The binder covered a patch of a Paenibacillus phage tail assembly protein made up of a loop, with both charged and greasy side chains, and parts of the nearby helices. The binder itself was a 65-residue minibinder that laid two helices across this surface.

Target sequence: MKENETVNEDIVFTLSKPVVSGDQTITSVVLDFESLTGDDLLAIERQYNALSARTRDVAPVKETSKQFLSFVVAKAAGLQVEDLQRFSAKDFAKLTLRAQNFLLG

Starting binder: SAEVDRIARRGLRELQATARNLLRQAEATRPLGGRTYERELRKALRTIARLARRLVAWYEREKAQ

Here is the predicted structure of the unmutated complex.
Amino acid sequence: MKENETVNEDIVFTLSKPVVSGDQTITSVVLDFESLTGDDLLAIERQYNALSARTRDVAPVKETSKQFLSFVVAKAAGLQVEDLQRFSAKDFAKLTLRAQNFLLG
Amino acid sequence: SAEVDRIARRGLRELQATARNLLRQAEATRPLGGRTYERELRKALRTIARLARRLVAWYEREKAQ
């Protein structure tokens, strides 16, 4: 019997609007924030810092920046940030909010 | 400079949005009892204070150049 079926209910996020990515249609994502390591967060920070340097768009407090939070969502969900950026605004806002709650909790 | 002030205002707006979110989350716990609500509200207040201190520290560093 699969032991983690009950645990997965809180980490599955169903999109309000499906998104086409290549040959696949994304209808839900698995948000496994608890699997993120310190190395993952350092990699996310490097990714964000590279973008910030290129765009000259500095977030003084990264945990309140939607752009930074989107990198956290992408890593936790195994998504490309470019796909995440095509999610509906409501789905994007909800996902980045969940990432914020994880980082601040 | 004007650029630092503009960025600080954006930081304040982002902090405001975060505070509204934390308050909404604390309010959602009211049905669970006053003790739970108070715990969550206190946590929200401490979180906002921490984030605000970091924003101020950033602003002061930028103004000192």
């Amino acid at each position: 019997m699969k032991e983690n079926e009950t645990v997965n209910e809180d980490i599955v996020f169903t999109l309000s609007k499906p998104v086409v990515s290549g040959d696949q249609t994304i209808t839900s994502v698995v948000l496994d924030f608890e699997s993120l390591t310190g190395d993952d967060l350092l990699a996310i920070e490097r990714q964000y810092n590279a973008l910030s340097a290129r765009t000259r768009d500095v977030a003084p407090v990264k945990e309140t920046s939607k752009q930074f939070l989107s990198f956290v969502v992408a890593k936790a969900a195994g998504l490309q940030v470019e796909d995440l950026q095509r999610f509906s605004a409501k789905d994007f806002a909800k996902l980045t909010l969940r990432a914020q709650n994880f980082l601040l909790g | 400079s004007a650029e630092v002030d503009r960025i600080a205002r954006r930081g304040l707006r982002e902090l405001q949005a975060t505070a509204r979110n934390l308050l909404r989350q604390a309010e959602a716990t009211r049905p669970l009892g006053g003790r739970t609500y108070e715990r969550e509200l206190r946590k929200a207040l401490r979180t906002i204070a921490r984030l605000a201190r970091r924003l101020v520290a950033w602003y002061e560093r930028e103004k000192a150049q």

All structures here were predicted, and every binding outcome was computed from them rather than measured. Each mutant was built on, and compared with, the best design so far, called the template.

## Mutant 1: N21R and L55Y

Binder Asn21 touched target Leu97 and hydrogen-bonded to Asn101, while binder Leu55 rested on target Pro60 and Val61. Once N21R and L55Y were introduced, the predicted interaction was essentially unaltered. Arg21 hydrogen-bonded to target Gln100 but sat near the like-charged Lys66, and Tyr55 kept only Pro60. Gains and losses may have cancelled.

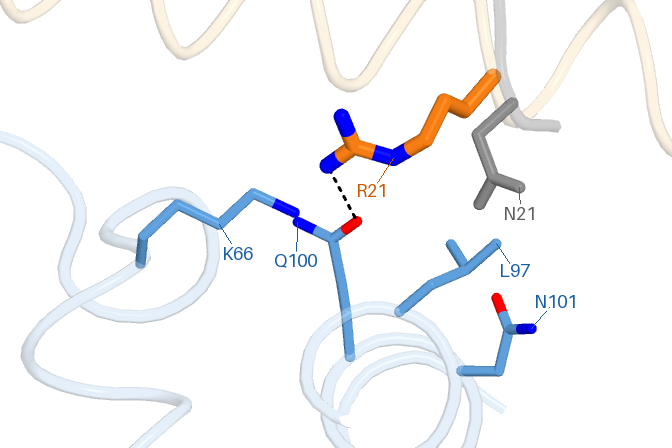
N21R beside target Lys66, Leu97, Gln100 and Asn101, with the old side chain gray, the new one orange and target residues blue. Here and below, any dashes link polar atoms that lie close in one sampled model; the text follows the consensus of the predictions, so the two can differ.

## Mutant 2: R10Q and E27D

Binder Arg10 formed a salt bridge with target Asp57 and a hydrogen bond to the Val58 backbone; binder Glu27 had no lasting partner. R10Q with E27D left an equally good predicted binder. Neither new residue engaged the target, so Arg10's bonds seemed dispensable here.

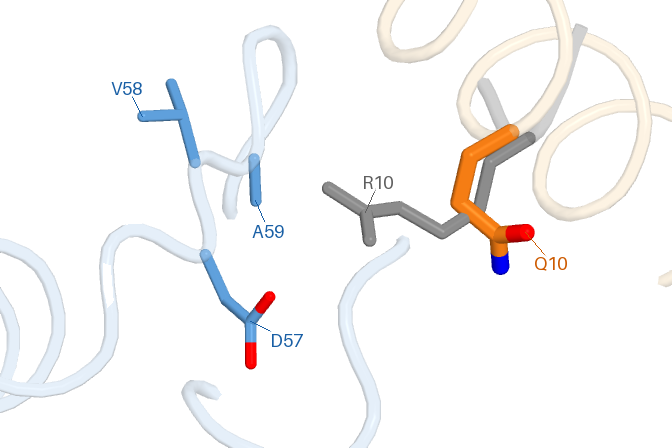
R10Q beside target Asp57, Val58 and Ala59.

## Mutant 3: N21M

N21M alone replaced the binder amide that met target Leu97 and Asn101. The result was likely a poorer binder than the template. Met21 lay against target Leu97, Gln100 and Asn101, but the hydrogen bond was gone and binder Thr18 stopped packing against Gln100. A greasy side chain probably suited those two target amides less well.

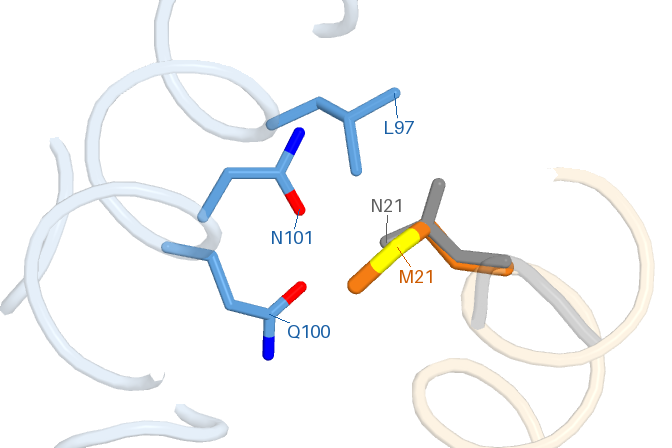
N21M beside target Leu97, Gln100 and Asn101.

## Mutant 4: I7W and L55A

Binder Ile7 and Leu55 both leaned on target Pro60, and Leu55 also on Val61. With I7W and L55A installed, the binder was predicted to be superior, and it became the template. Trp7 lay along target Arg56 and Val58, hydrogen-bonding to the Arg56 backbone, while Ala55 only grazed Val61. Binder Glu3 gained a salt bridge to Arg56 and binder Trp58 reached Val58, though Asn21 lost its bond to Asn101. Either mutation could have helped the loop settle in.

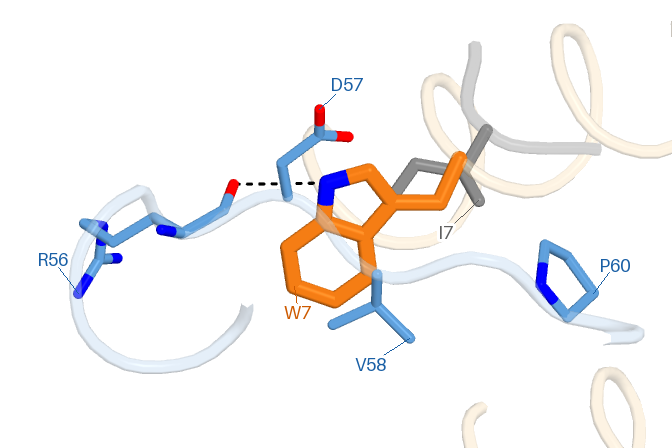
I7W beside target Arg56, Asp57, Val58 and Pro60.

## Mutant 5: L45E and K63R

Neither Leu45 nor Lys63 of the binder had a persistent contact with the target. The L45E/K63R variant was a stronger predicted binder and became the template. The new residues stayed off the interface too, so contacts did not explain the gain.

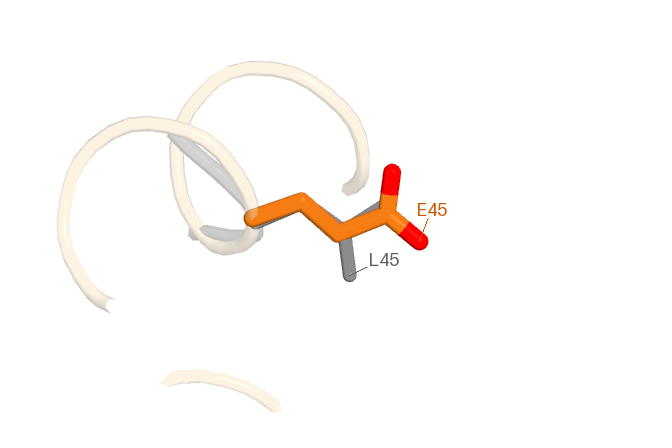
L45E, with no target residue close enough to draw.

## Mutant 6: E3D

E3D shortened the binder acid that paired with target Arg56. It was expected to leave affinity intact. Asp3 lost the salt bridge, suggesting that this pairing contributed little.

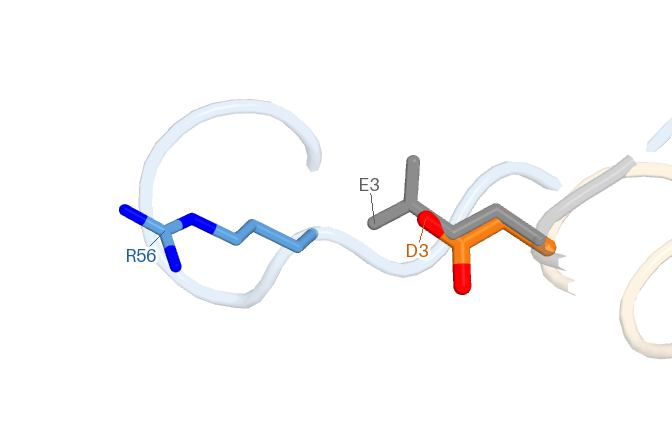
E3D beside target Arg56.

## Mutant 7: E14H and L51W

Binder Glu14 sat against target Thr64, and binder Leu51 against Leu104. Once E14H and L51W were introduced, the predicted interaction weakened sharply. The binder could not be placed reliably. Tryptophan may have been too bulky, but the histidine could equally have been responsible.

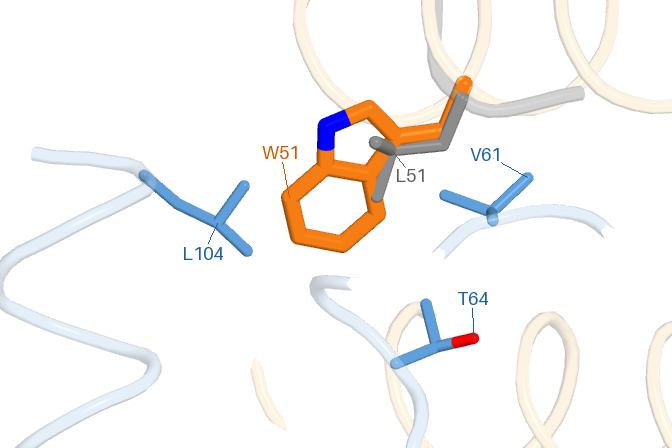
L51W laid onto the earlier design's pose, beside target Val61, Thr64 and Leu104.

## Mutant 8: W7I and E14N

Binder Trp7 covered target Arg56, Asp57 and Val58, and binder Glu14 touched Thr64. W7I with E14N left the modelled binding about as good as the template's. Ile7 gave up the backbone hydrogen bond and settled on Val58 and Pro60, while Asn14 kept Thr64. The two effects could have been small or opposed.

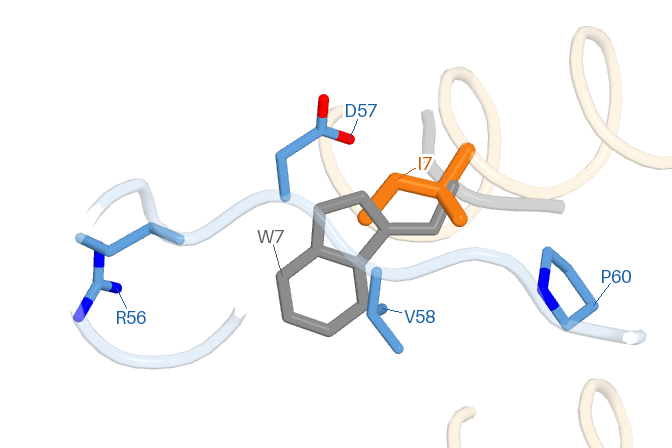
W7I beside target Arg56, Asp57, Val58 and Pro60.

## Mutant 9: E3D and L15H

Binder Glu3 paired with target Arg56, and binder Leu15 only brushed Thr64. E3D with L15H likely made a far poorer binder. Asp3 kept the salt bridge this time, and His15 remained marginal to the interface. Since E3D alone had been neutral, suspicion fell on L15H, which perhaps disturbed the binder's own helix packing.

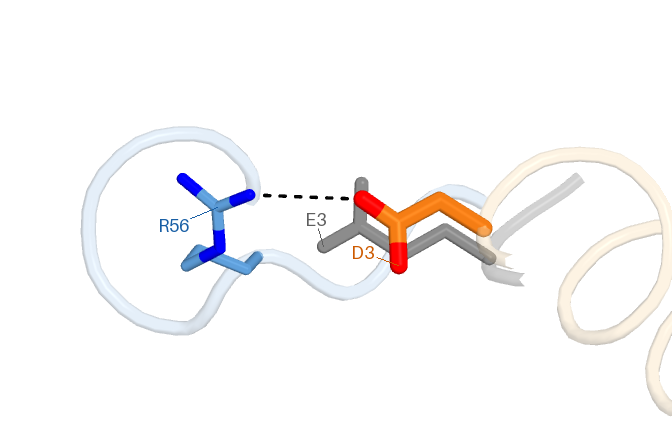
E3D beside target Arg56.

## Mutant 10: E14D and R54Y

Binder Glu14 touched target Thr64, while binder Arg54 lay on Val61 and formed a salt bridge with target Glu63. With E14D and R54Y installed, the binder was predicted to be far inferior, and no dependable arrangement emerged. Tyrosine could not replace that charge pair and aspartate favors helices less than glutamate, so either might have hurt.

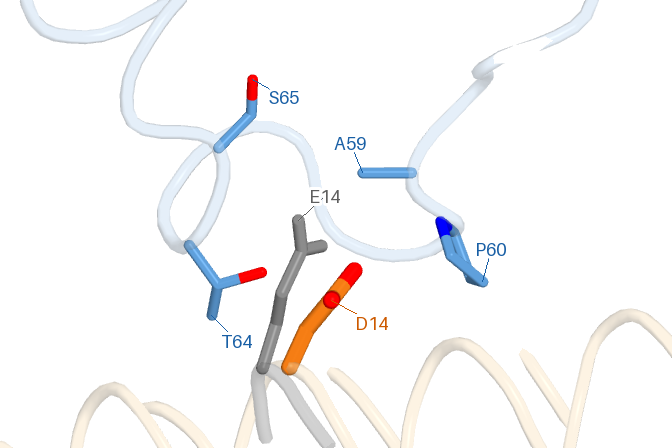
E14D beside target Ala59, Pro60, Thr64 and Ser65.

## Mutant 11: W7I

W7I by itself removed the binder ring that spanned target Arg56 to Val58. This variant was a stronger predicted binder and became the template. Ile7 nestled against target Val58 and Pro60, and binder Glu3 lost its salt bridge. Compact hydrophobic contact apparently served better than reaching for Arg56. In hindsight, L55A probably drove the gain in mutant 4, and E14N probably masked one in mutant 8.

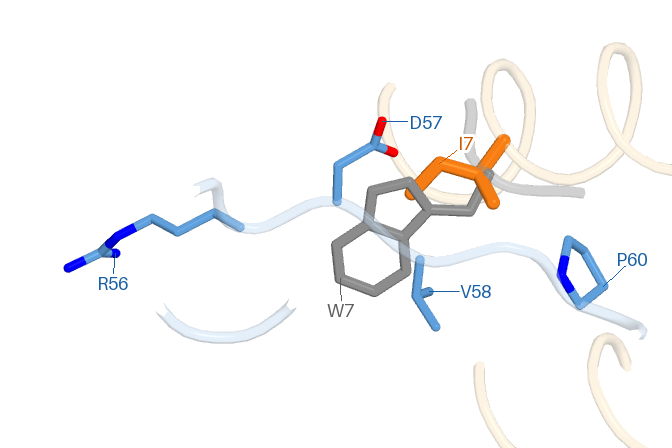
W7I beside target Arg56, Asp57, Val58 and Pro60.

## Mutant 12: E3W and N21K

Binder Glu3 now only skimmed target Arg56, and binder Asn21 touched Leu97. E3W with N21K was expected to leave affinity about the same. Trp3 met target Val58 and hydrogen-bonded to the Arg56 backbone, while Lys21 left Leu97 and approached target Lys66. Repulsion between the lysines may have offset the added contacts.

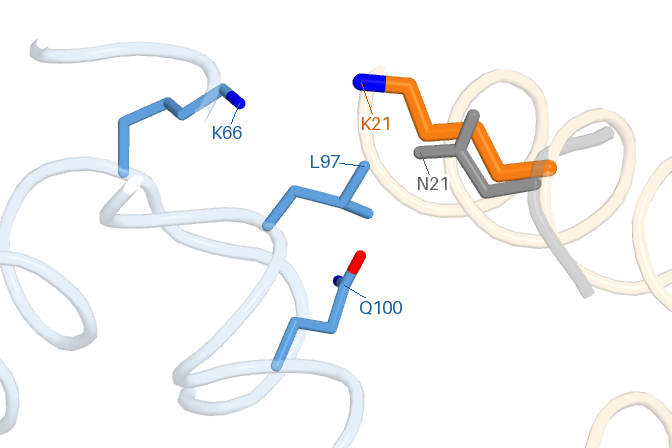
N21K beside target Lys66, Leu97 and Gln100.

## Mutant 13: E14A and W58Y

Binder Glu14 rested on target Thr64, and binder Trp58 on target Val58 and Pro60. Once E14A and W58Y were introduced, the computed interaction became much weaker. Both smaller residues kept those partners, although binder Arg10 lost its backbone hydrogen bond and binder Asn21 gained two bonds. Thinner coverage of the loop was a possible cause, but neither mutation was isolated.

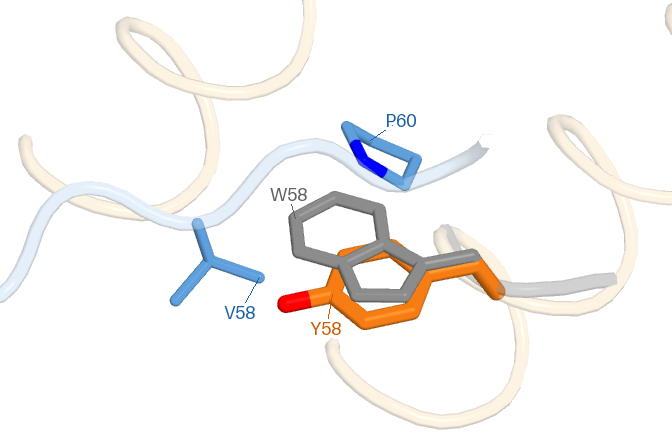
W58Y beside target Val58 and Pro60.

## Mutant 14: E3K and E14W

Binder Glu3 hovered at the edge of target Arg56, and binder Glu14 met Thr64. E3K with E14W left an equally good predicted binder. Lys3 hydrogen-bonded to the Arg56 backbone, and Trp14 spread over target Ala59, Thr64 and Ser65. There seemed to be room for a large ring, with no net benefit in this pairing.

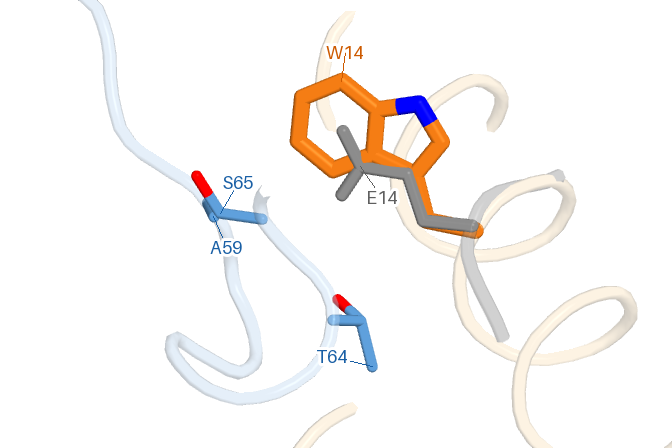
E14W beside target Ala59, Thr64 and Ser65.

## Mutant 15: W58E

W58E put an acid where binder Trp58 covered target Val58 and Pro60. It was likely a far poorer binder, and the model found no trustworthy placement. This single mutation suggested that the greasy patch needed nonpolar cover, which glutamate could not supply.

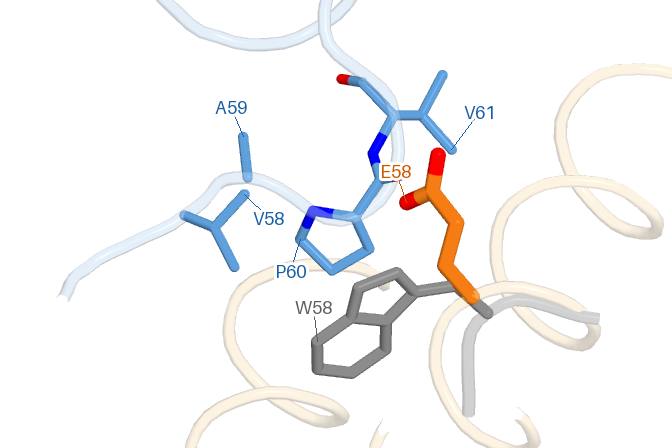
W58E laid onto the earlier design's pose, beside target Val58, Ala59, Pro60 and Val61.

## Mutant 16: L51F

L51F enlarged the binder residue lying against target Leu104. With it installed, the binder was predicted to be equivalent. Phe51 also reached target Val61, Glu63 and Thr64, but binder Thr47 lost Leu104. The ring seemed to fit, perhaps at its neighbor's expense.

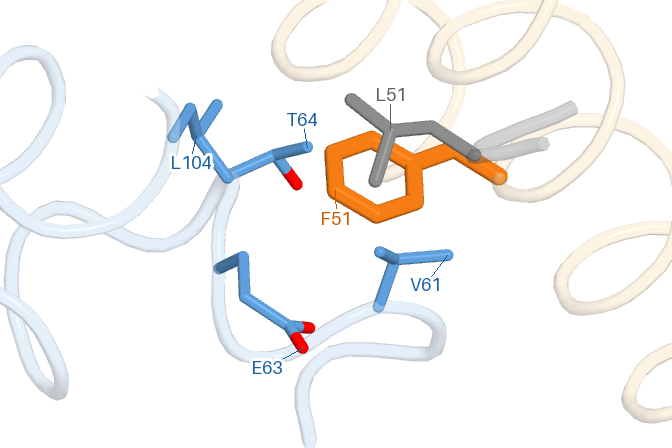
L51F beside target Val61, Glu63, Thr64 and Leu104.

## Mutant 17: T47V and R50L

Binder Thr47 touched target Leu104, while binder Arg50 had no regular partner. The T47V/R50L variant was a much weaker predicted binder. Val47 kept Leu104, Leu50 stayed clear of the target, and binder Lys43 picked up target Gly105. These contacts offered no explanation for the drop.

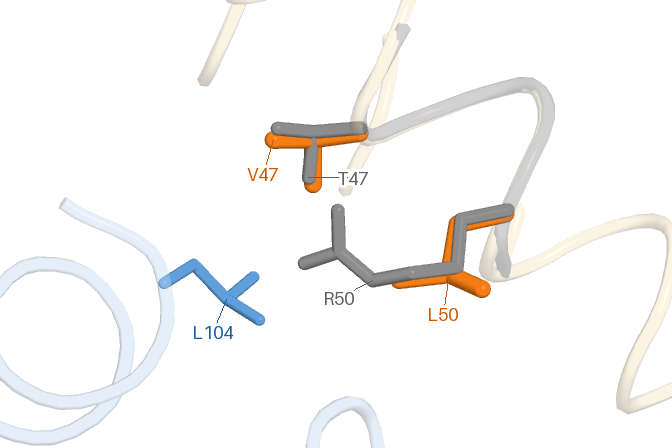
T47V and R50L beside target Leu104.

## Mutant 18: R10G and A55M

Binder Arg10 bonded to target Asp57 and the Val58 backbone, and binder Ala55 just reached Val61. R10G with A55M was expected to lower affinity greatly. Gly10 made no lasting contact, Met55 pressed on target Pro60, and binder Trp58 lost Val58. Since R10Q had been tolerated, the missing bonds were probably not the whole story: glycine may have loosened the helix, or methionine crowded the loop.

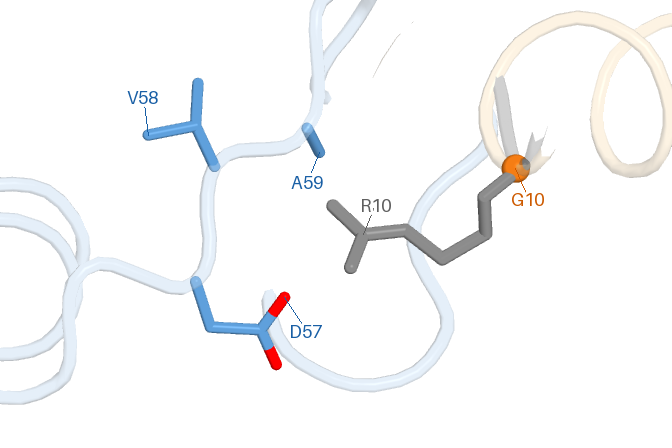
R10G beside target Asp57, Val58 and Ala59.

## Mutant 19: E14N and N21W

Binder Glu14 touched target Thr64, and binder Asn21 touched Leu97. Once E14N and N21W were introduced, the predicted interaction weakened severely, leaving the binder's position uncertain. E14N had seemed only moderately costly before, so tryptophan's bulk in a partly polar site was a plausible contributor.

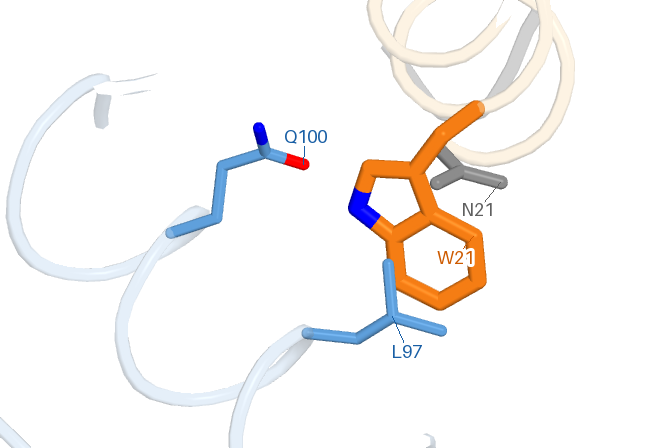
N21W beside target Leu97 and Gln100.

## What this target wants from a binder

The best design was mutant 11, which differed from the start by L45E, L55A and K63R. It was predicted to bind far better than the start, with a confidently modelled interface.

Final binder: SAEVDRIARRGLRELQATARNLLRQAEATRPLGGRTYERELRKAERTIARLARRAVAWYERERAQ

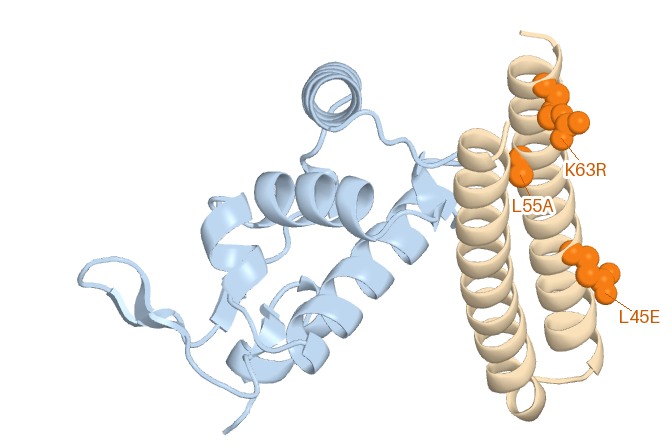
The final complex, with the target pale blue, the binder pale orange and side chains that differ from the start as orange spheres.

Above all, the predictions favored hydrophobic cover for target Val58 and Pro60: tryptophan at binder position 58 and compact isoleucine at 7, probably helped by a small alanine at 55. Target Leu104 was met by binder Thr47 and Leu51, with phenylalanine an equal option at 51.

Polar residues surrounded this core. Binder Arg54 paired with target Glu63, and Arg10 with Asp57, though glutamine was tolerated at 10. Binder Glu14 rested on target Thr64, Asn21 touched Leu97, and Thr18 and Gln25 hydrogen-bonded to Gln100 and Asn101, although those last two binder residues were never varied. Away from the interface, the predictions favored binder Glu45 and Arg63 as a pair.

The clearest things to avoid in the binder were an acid at 58, methionine at 21 and probably histidine at 15. Tryptophan at 21 or 51, glycine at 10, tyrosine at 54 or 58, shorter residues at 14 and T47V with R50L were also suspect, but were tested only in pairs. Extra contacts, whether toward target Arg56 or from larger rings, did not by themselves improve predicted binding.